Mutating a nanobody against a RadC-like JAB domain protein

The target was a RadC-like JAB domain-containing protein from Sphingobium, possibly a single domain of it: MQVPDPHPMLAVLDAAWRPQRMVPLDAGWQGALMRLMMDEESWVAIIQRRASTLSPAPRAADLMLTRSLFRSLHPLGIGLADHVIEAGHDRFSFRTAGLL

The starting nanobody, numbered sequentially rather than by an antibody scheme, was: EVQLVESGGGLVQPGGSLRLSCAASGYTDSFNVFGWYRQAPGKGREFVAAIDQRDDPMYADSVKGRFTISRDNSKNTVYLQMNSLRAEDTAVYYCAAITDTRHVRQYWGQGTQVTVSS

Here is the predicted structure of the unmutated complex.
């Protein structure tokens, strides 16, 4: 039985990388992000949440998502602080793994 | 202990080909995901290609159609066939391997140099 992953989210971060707001990573994400970010906010993180019965291990498509978003954010002057996959209490951080 | 060893890098002319290999040792199960990343001088490390056990491989747009990633699970080895090489492909290429366990482990190789020069 396959359960689709919830839609990924972007966390808008302050200068200390603390989450402030969440934006769905859907077709309108750029417009939503640009409307919500304040002057001193120039960082985001990708947040994926999975069912607690699954592994937080990334798949090939997740590695590609990190790259795609990093490149989309660059011309906007927005940094990608991390990509985090959570499954219950387990988590995987792309930045900690050196994949970002 | 787990070790990833890259090989196959070198000096090649534009339009040429190289085949990189990355052999994993010290791990008895299959890895879930293998990836190739590269880092050119003065730039950050960037994604090149990835392959898992289920889905089609993924490629950065800049290499799509020229590079092919593949894996041999019996040897715990991932490959990168690089064709139609260009000067901008010059970089140190790194192999990454990631487990499919609840306590995810990620490993990097030491890197292999690819230089594309006339």
């Amino acid at each position: 039985m396959q359960v689709p992953d919830p839609h990924p989210m972007l966390a808008v971060l302050d200068a200390a990388w603390r989450p402030q707001r969440m934006v769905p990573l859907d077709a309108g994400w750029q417009g939503a992000l640009m409307r919500l970010m304040m002057d001193e906010e120039s960082w985001v993180a990708i947040i994926q949440r999975r069912a607690s019965t699954l592994s937080p291990a990334p798949r090939a498509a997740d590695l590609m998502l990190t790259r795609s978003l990093f490149r989309s954010l660059h011309p906007l002057g927005i940094g990608l602080a991390d990509h985090v996959i959570e499954a219950g209490h387990d988590r995987f951080s792309f930045r900690t793994a050196g994949l970002l | 202990e787990v070790q990833l060893v890259e090989s196959g890098g070198g000096l090649v002319q534009p339009g040429g080909s190289l085949r990189l290999s990355c052999a994993a040792s010290g791990y008895t199960d299959s890895f879930n995901v293998f990836g190739w990343y590269r880092q050119a001088p003065g730039k950050g490390r960037e994604f090149v290609a990835a392959i898992d056990q289920r889905d089609d491989p993924m490629y950065a747009d800049s290499v799509k159609g020229r590079f092919t990633i593949s894996r041999d699970n019996s040897k715990n080895t991932v490959y990168l066939q690089m064709n139609s090489l260009r000067a901008e492909d010059t970089a140190v290429y790194y192999c990454a391997a990631i487990t499919d366990t609840r306590h995810v482990r990620q490993y990097w190789g030491q890197g292999t140099q690819v230089t594309v020069s006339s």

All structures and effects described here were computed, with each predicted complex judged at its interface, and none was measured.

Mutant 1. Tyr59Leu replaced a CDR2 residue that only grazed the target's Met64. Predicted binding showed no net change. Leucine made the same marginal contact, suggesting that the aromatic ring had contributed little. The starting sequence remained the working design.

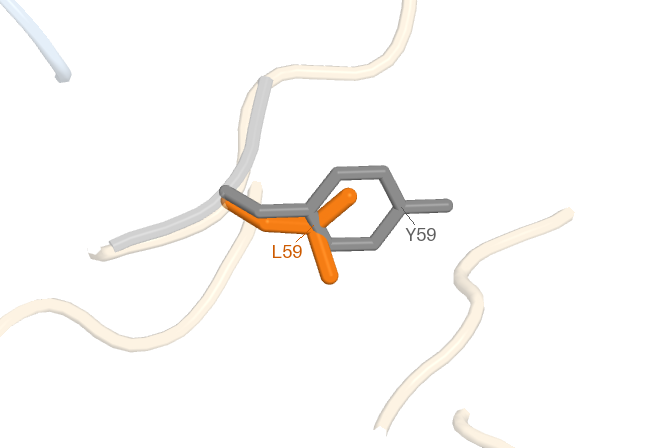
Tyr59Leu, with no target residue near enough to be drawn; in the close-ups, old side chains are gray, new ones orange and target residues blue. In every panel, a dashed line is a polar contact in that particular model; the description keeps to bonds found in a majority of the models.

Mutant 2. Met58Leu + Arg102Ser altered two contacts: Met58 in CDR2 lay against the target's helical Ala60, Ala61 and Met64, and Arg102 in CDR3 formed a salt bridge with its Asp90. The complex was predicted to be much less stable. No reliable binding mode emerged. Serine could not have kept the charge pair, and branched leucine may have fitted the helix less well, but the two effects were not separable.

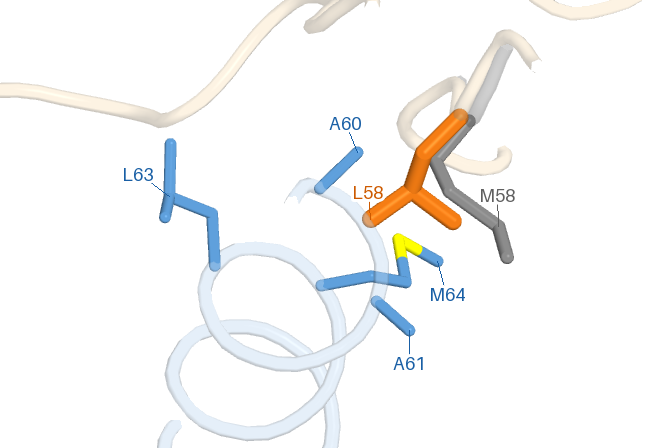
Met58Leu, overlaid on the earlier pose, with target residues Ala60, Ala61, Leu63 and Met64.

Mutant 3. Ile51Pro + Asp100Ala changed a CDR2 residue at the fringe of the target's Ala60 and a CDR3 residue at the fringe of its Ser55 and Ala57. Modelled binding deteriorated sharply. Pro51 stayed peripheral, while Ala100 and Gln106 gained hydrogen bonds involving the backbone, to the target's Ser55 and Ala97 respectively. However, the binder's Phe47 lost contact with the target's Arg67, and its Ala50 with the target's Ala60 and Leu63. Proline may have distorted the neighboring strand, although the loss of Asp100 could also have been responsible.

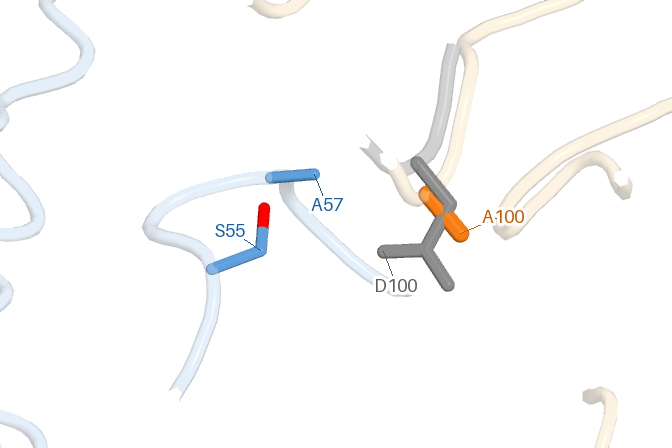
Asp100Ala beside target residues Ser55 and Ala57.

Mutant 4. Thr101Ile replaced a CDR3 residue whose backbone hydrogen-bonded to the target's Ser55. The variant was predicted to be severely impaired, and it could not be placed on the target with confidence. Isoleucine has the same backbone groups, so its greater bulk or missing hydroxyl perhaps disfavored the loop shape that presented them.

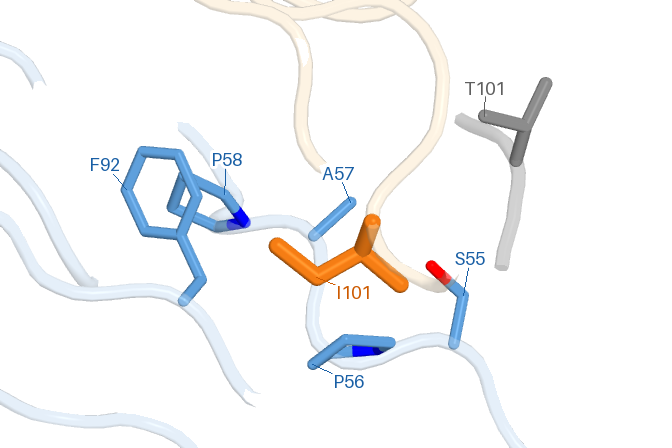
Thr101Ile, overlaid on the earlier pose, with the target's Ser55 to Pro58 and Phe92.

Mutant 5. Ile98Val + Asp100Ser shortened two CDR3 side chains, the first resting on the target's Pro58 and the second skirting its Ser55 and Ala57. The variant was expected to lose much of its affinity. Its position on the target was uncertain. Removing a methyl group may have loosened the fit against the proline, or the loop may have needed its aspartate.

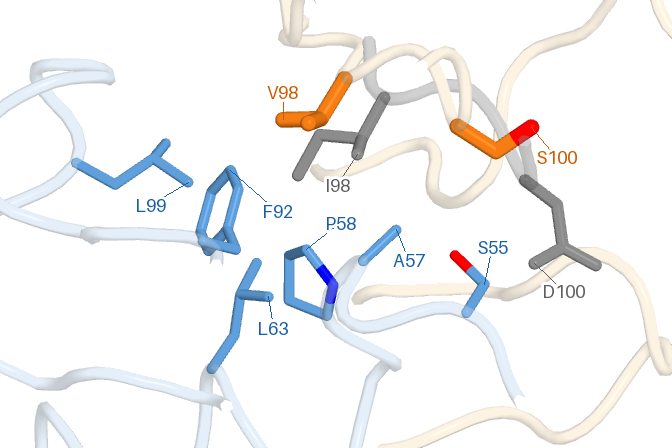
Ile98Val + Asp100Ser among target residues including Ser55, Ala57, Pro58 and Leu63.

Mutant 6. Phe34Met + Asp100Ala paired a change in CDR1, where Phe34 had no consistent target contact, with removal of the carboxylate near the target's Ser55 and Ala57. The result was a large loss in computed affinity, with no dependable pose. Direct contacts did not explain it. Position 34 usually faces the core of a nanobody, so either mutation might have acted through the binder's own structure.

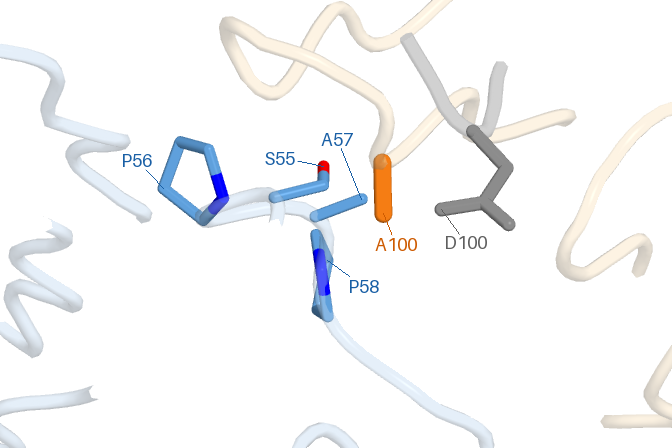
Asp100Ala, overlaid on the earlier pose, with the target's Ser55 to Pro58.

Mutant 7. Ala50Asn enlarged a CDR2 residue that sat against the target's Ala60 and Leu63. Strong impairment of binding was predicted, and the model settled on no clear arrangement. A methyl group suited this close, nonpolar contact, whereas an amide probably lacked both room and hydrogen-bonding partners.

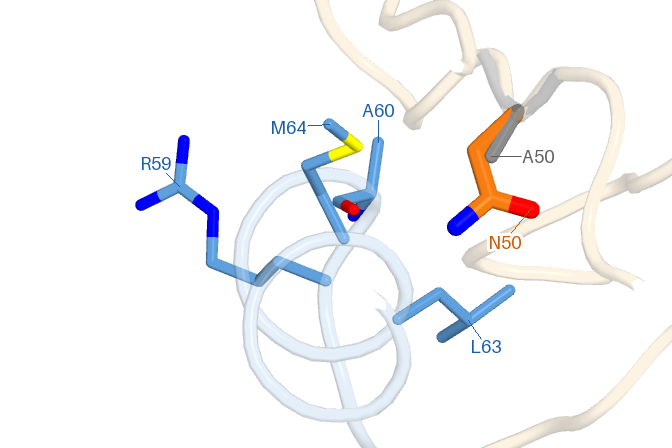
Ala50Asn, overlaid on the earlier pose, with target residues Arg59, Ala60, Leu63 and Met64.

Mutant 8. Asp52Thr replaced a CDR2 residue in contact with the target's Ala60. The modelled complex was far less stable, and its geometry was unreliable. A carboxylate plausibly suited this site at the start of a target helix, where backbone NH groups tend to be exposed and Arg59 lay nearby. Neutral, branched threonine would have been a poor substitute.

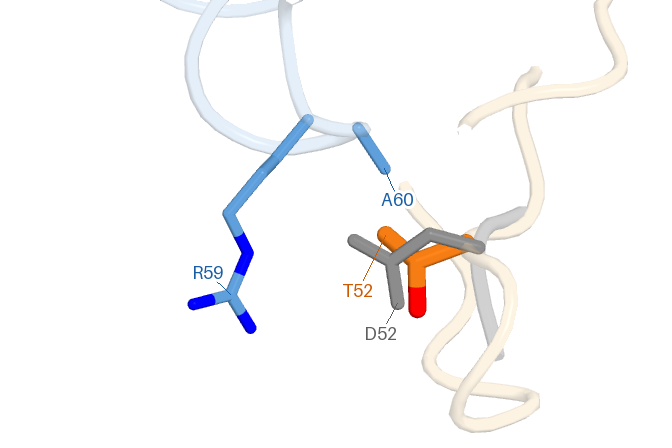
Asp52Thr, overlaid on the earlier pose, with target residues Arg59 and Ala60.

Mutant 9. Asp52Ser + Thr101Asn put other polar residues at the contacts with the target's Ala60 and Ser55, respectively. Predicted binding deteriorated greatly, and no convincing complex was obtained. Both positions had already proved sensitive alone. Polarity was apparently not enough at one or both, though the pair could not show which.

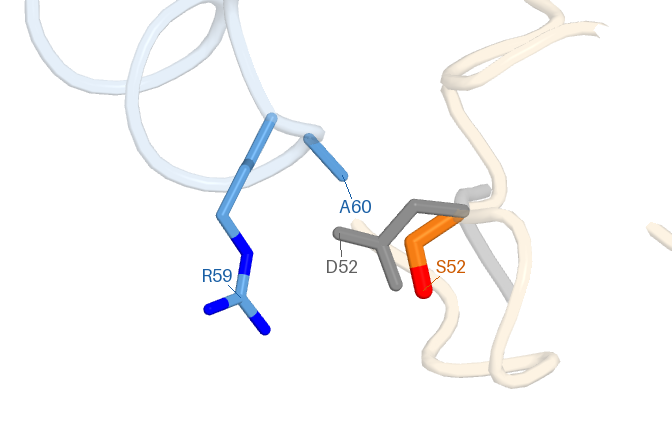
Asp52Ser, overlaid on the earlier pose, with target residues Arg59 and Ala60.

Mutant 10. Gln106Val changed a residue near the end of CDR3 that lay against the target's Ala97. In the prediction, binding was improved. Valine kept that contact and also reached the target's Phe92 and Leu99, while contact with its Leu63 passed from the binder's Val33 to Ile98. A compact hydrocarbon side chain probably complemented this nonpolar patch better than a flexible amide. The mutant became the working design.

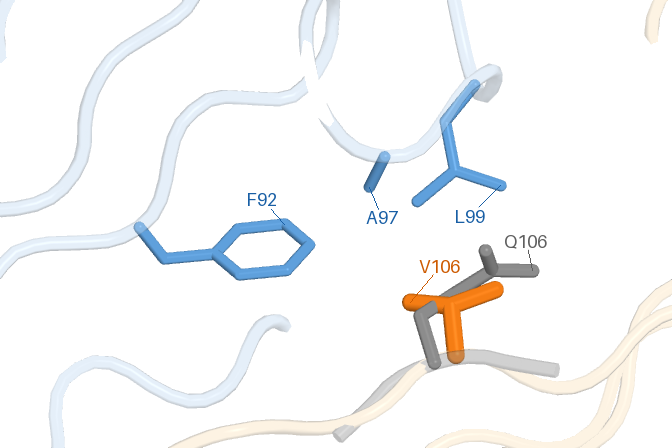
Gln106Val with target residues Phe92, Ala97 and Leu99.

Mutant 11. Arg54Phe + Val106Phe introduced two aromatic rings. Arg54 in CDR2 had lain against the target's like-charged Arg59, and Val106 against its Phe92, Ala97 and Leu99. The variant was predicted to lose affinity heavily and had no well-defined pose. Any relief of charge repulsion was evidently insufficient. Phenylalanine may have overfilled the space that valine occupied, but the ring at position 54 could not be excluded as a cause.

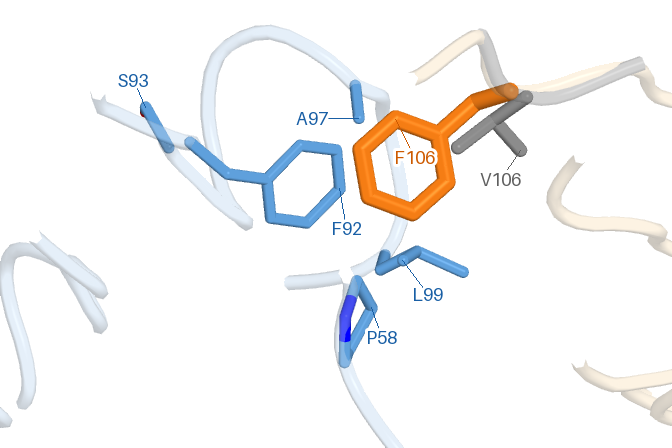
Val106Phe, overlaid on the earlier pose, with target residues including Pro58, Phe92, Ala97 and Leu99.

Mutant 12. Val104Leu lengthened a CDR3 side chain nestled among the target's Pro56, Ala57 and Phe92. A large loss in affinity was computed, and the binder was not placed reliably. Since both residues are hydrophobic, the likely cause was shape: leucine reaches farther and lacks the branching next to the backbone that favors an extended chain.

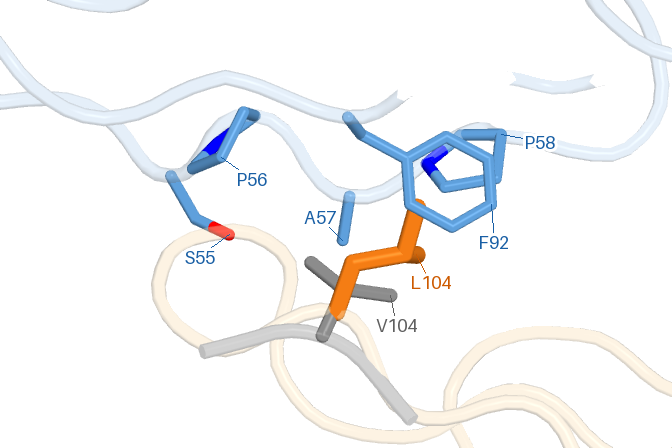
Val104Leu, overlaid on the earlier pose, with the target's Ser55 to Pro58 and Phe92.

Mutant 13. Met58Glu + Tyr59Glu placed two acidic residues in CDR2, where Met58 covered the target's Ala60, Ala61 and Met64 and Tyr59 grazed Met64. Predicted binding was enhanced. The glutamates touched the same residues as their predecessors, so the contacts did not explain the gain. The methylene groups of Glu58 may have preserved the packing while the added negative charge complemented a target face bearing Arg59 and Arg67. Neither mutation could be credited alone, and both joined Val106 in the working design.

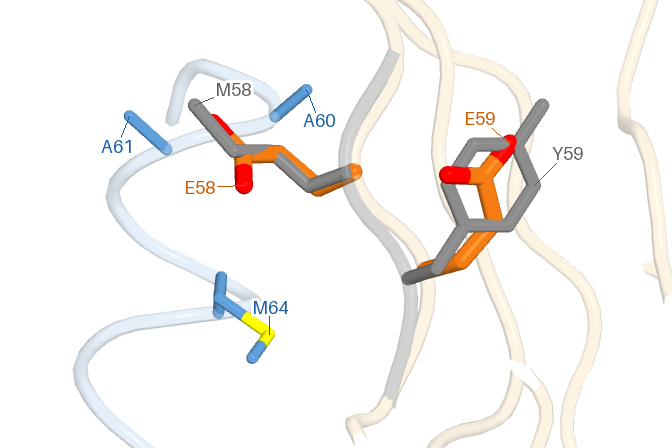
Met58Glu + Tyr59Glu with target residues Ala60, Ala61 and Met64.

Mutant 14. His103Lys changed a CDR3 residue in glancing contact with the target's Asp90. The complex was predicted to be about as stable as before. Lysine made no lasting contact despite its complementary charge, and probably remained in solvent. A salt bridge that the working design had between its Asp55 and the target's Arg59 also disappeared, at no evident cost. The mutation was not retained.

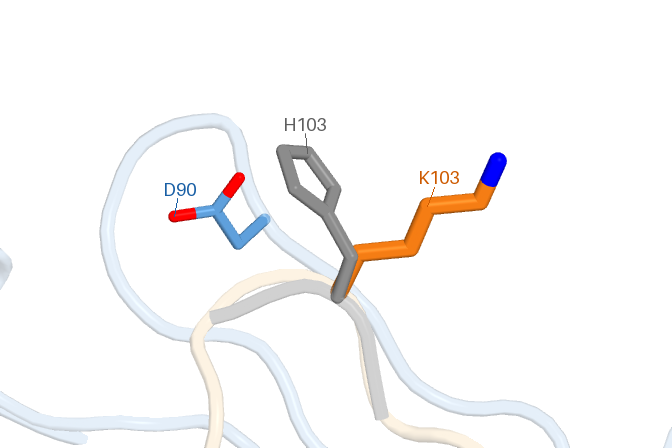
His103Lys near the target's Asp90.

Mutant 15. Asp52Thr was tried again in the current working design, where Asp52 both touched the target's Ala60 and hydrogen-bonded to its backbone. Modelled binding deteriorated markedly. Threonine lost both interactions and lay against the target's Arg59 instead. The binder's Ala50 also parted from the target's Leu63, and its Asp55 from Arg59. Together with mutant 8, this suggested that the carboxylate anchored CDR2 on the helix.

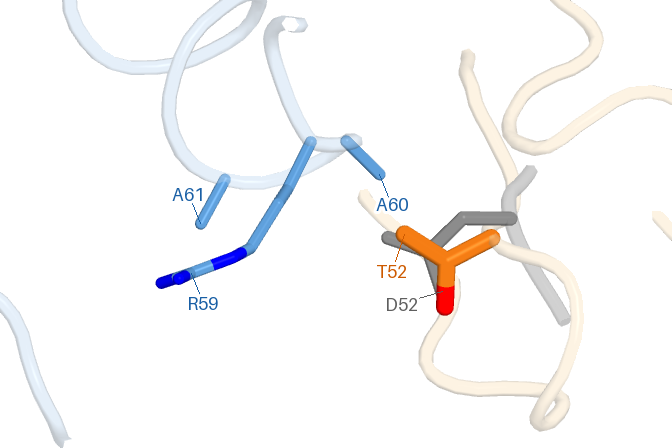
Asp52Thr with target residues Arg59, Ala60 and Ala61.

Mutant 16. Asp100Leu changed, on its own, the CDR3 residue that brushed the target's Ser55 and Ala57. Binding was predicted to be greatly impaired. Leucine remained just as peripheral, but the binder's Glu46, Ala50 and Val106 lost their packing against the target's Arg67, Leu63 and Ala97, respectively. Such scattered losses suggested that aspartate helped to shape the loop and thereby seat the binder. That would also fit the earlier double mutants carrying alanine or serine here.

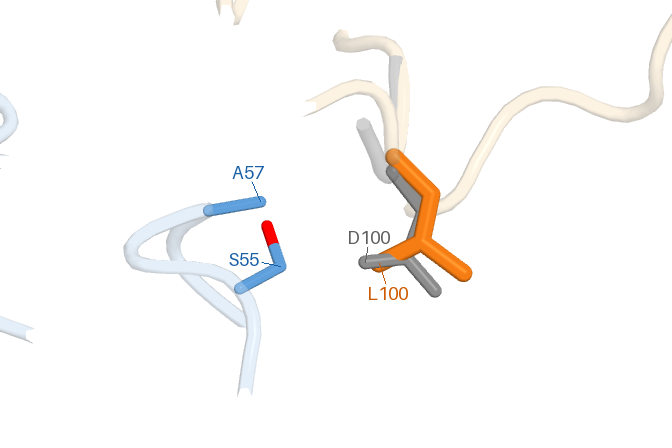
Asp100Leu beside target residues Ser55 and Ala57.

Mutant 17. Arg102Leu replaced the CDR3 arginine that lay along the target's Asp90 and formed a salt bridge with it. The variant was expected to lose a great deal of affinity. Leucine scarcely reached the aspartate, and the bridge from the binder's Asp55 to the target's Arg59 was lost too. The site appeared to need a long, positively charged side chain, consistent with the result for serine in mutant 2.

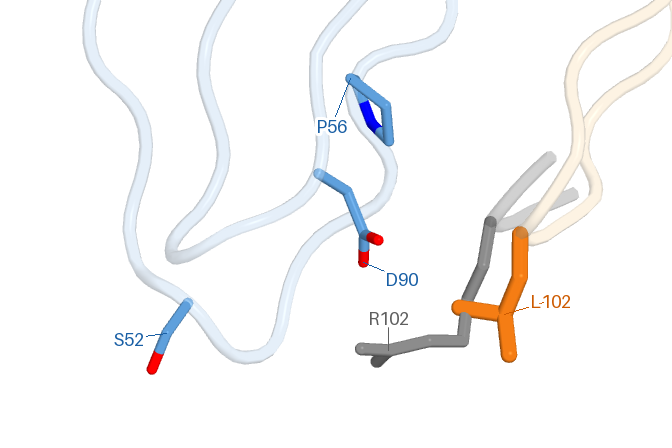
Arg102Leu with target residues Ser52, Pro56 and Asp90.

Mutant 18. Arg54His + Asp55Gly removed two CDR2 charges beside the target's Arg59, one repelling it and the other paired with it. Computed affinity was essentially unchanged. Neither new residue held a target contact. The binder's Ser62 gained a hydrogen bond to the target's Arg67, while Glu46 lost its packing on that arginine and Ala50 its packing on the target's Leu63. The losses and gains may have cancelled, or both charges may have mattered little. The working design was kept.

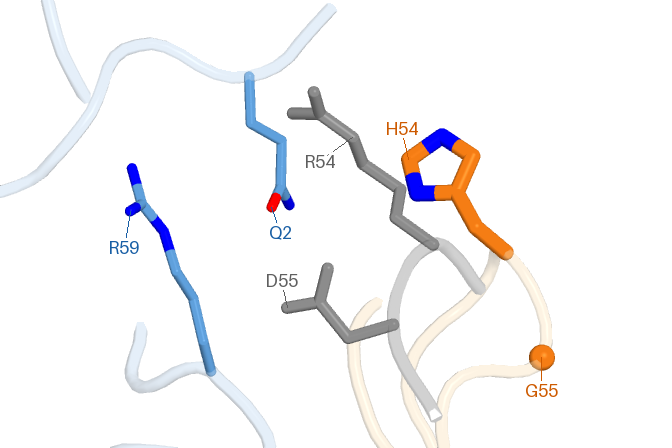
Arg54His + Asp55Gly with target residues Gln2 and Arg59.

The best design was mutant 13, carrying Met58Glu + Tyr59Glu + Gln106Val. It was predicted to bind far better than the starting nanobody, with a confidently modelled interface. Its sequence was: EVQLVESGGGLVQPGGSLRLSCAASGYTDSFNVFGWYRQAPGKGREFVAAIDQRDDPEEADSVKGRFTISRDNSKNTVYLQMNSLRAEDTAVYYCAAITDTRHVRVYWGQGTQVTVSS

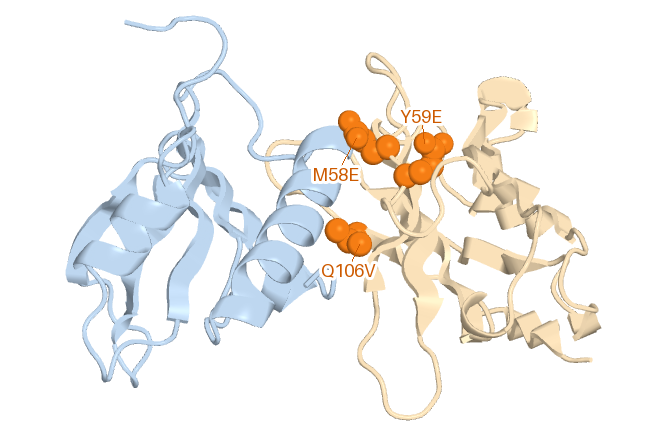
The final complex, with the target pale blue, the binder pale orange and the side chains that differed from the start as orange spheres.

On this target, the predictions favored closely fitted nonpolar side chains with a few specific polar anchors. In CDR3, Val104 and Val106 covered the target's patch of Pro56, Ala57, Phe92, Ala97 and Leu99, and Ile98 met its Pro58 and Leu63. Against the target's helix, CDR2 was best served by a small residue at 50, aspartate at 52 and the glutamate pair at 58 and 59. Arg102 supplied the positive charge for the target's Asp90, while Asp100 and Thr101 appeared to support the loop beside its Ser55.

The binder's Asn32, Val33, Tyr37, Glu46, Phe47 and Trp108 completed the modelled interface, including a salt bridge from Glu46 to the target's Arg67, but were never varied. Positions 59 and 103, and 54 and 55 together, tolerated the neutral-scoring substitutions tried there. The predictions argued against added bulk at 50, 101 and 104, possibly also at 106, and against giving up the charged residues at 52, 100 and 102, even where direct contact with the target looked slight.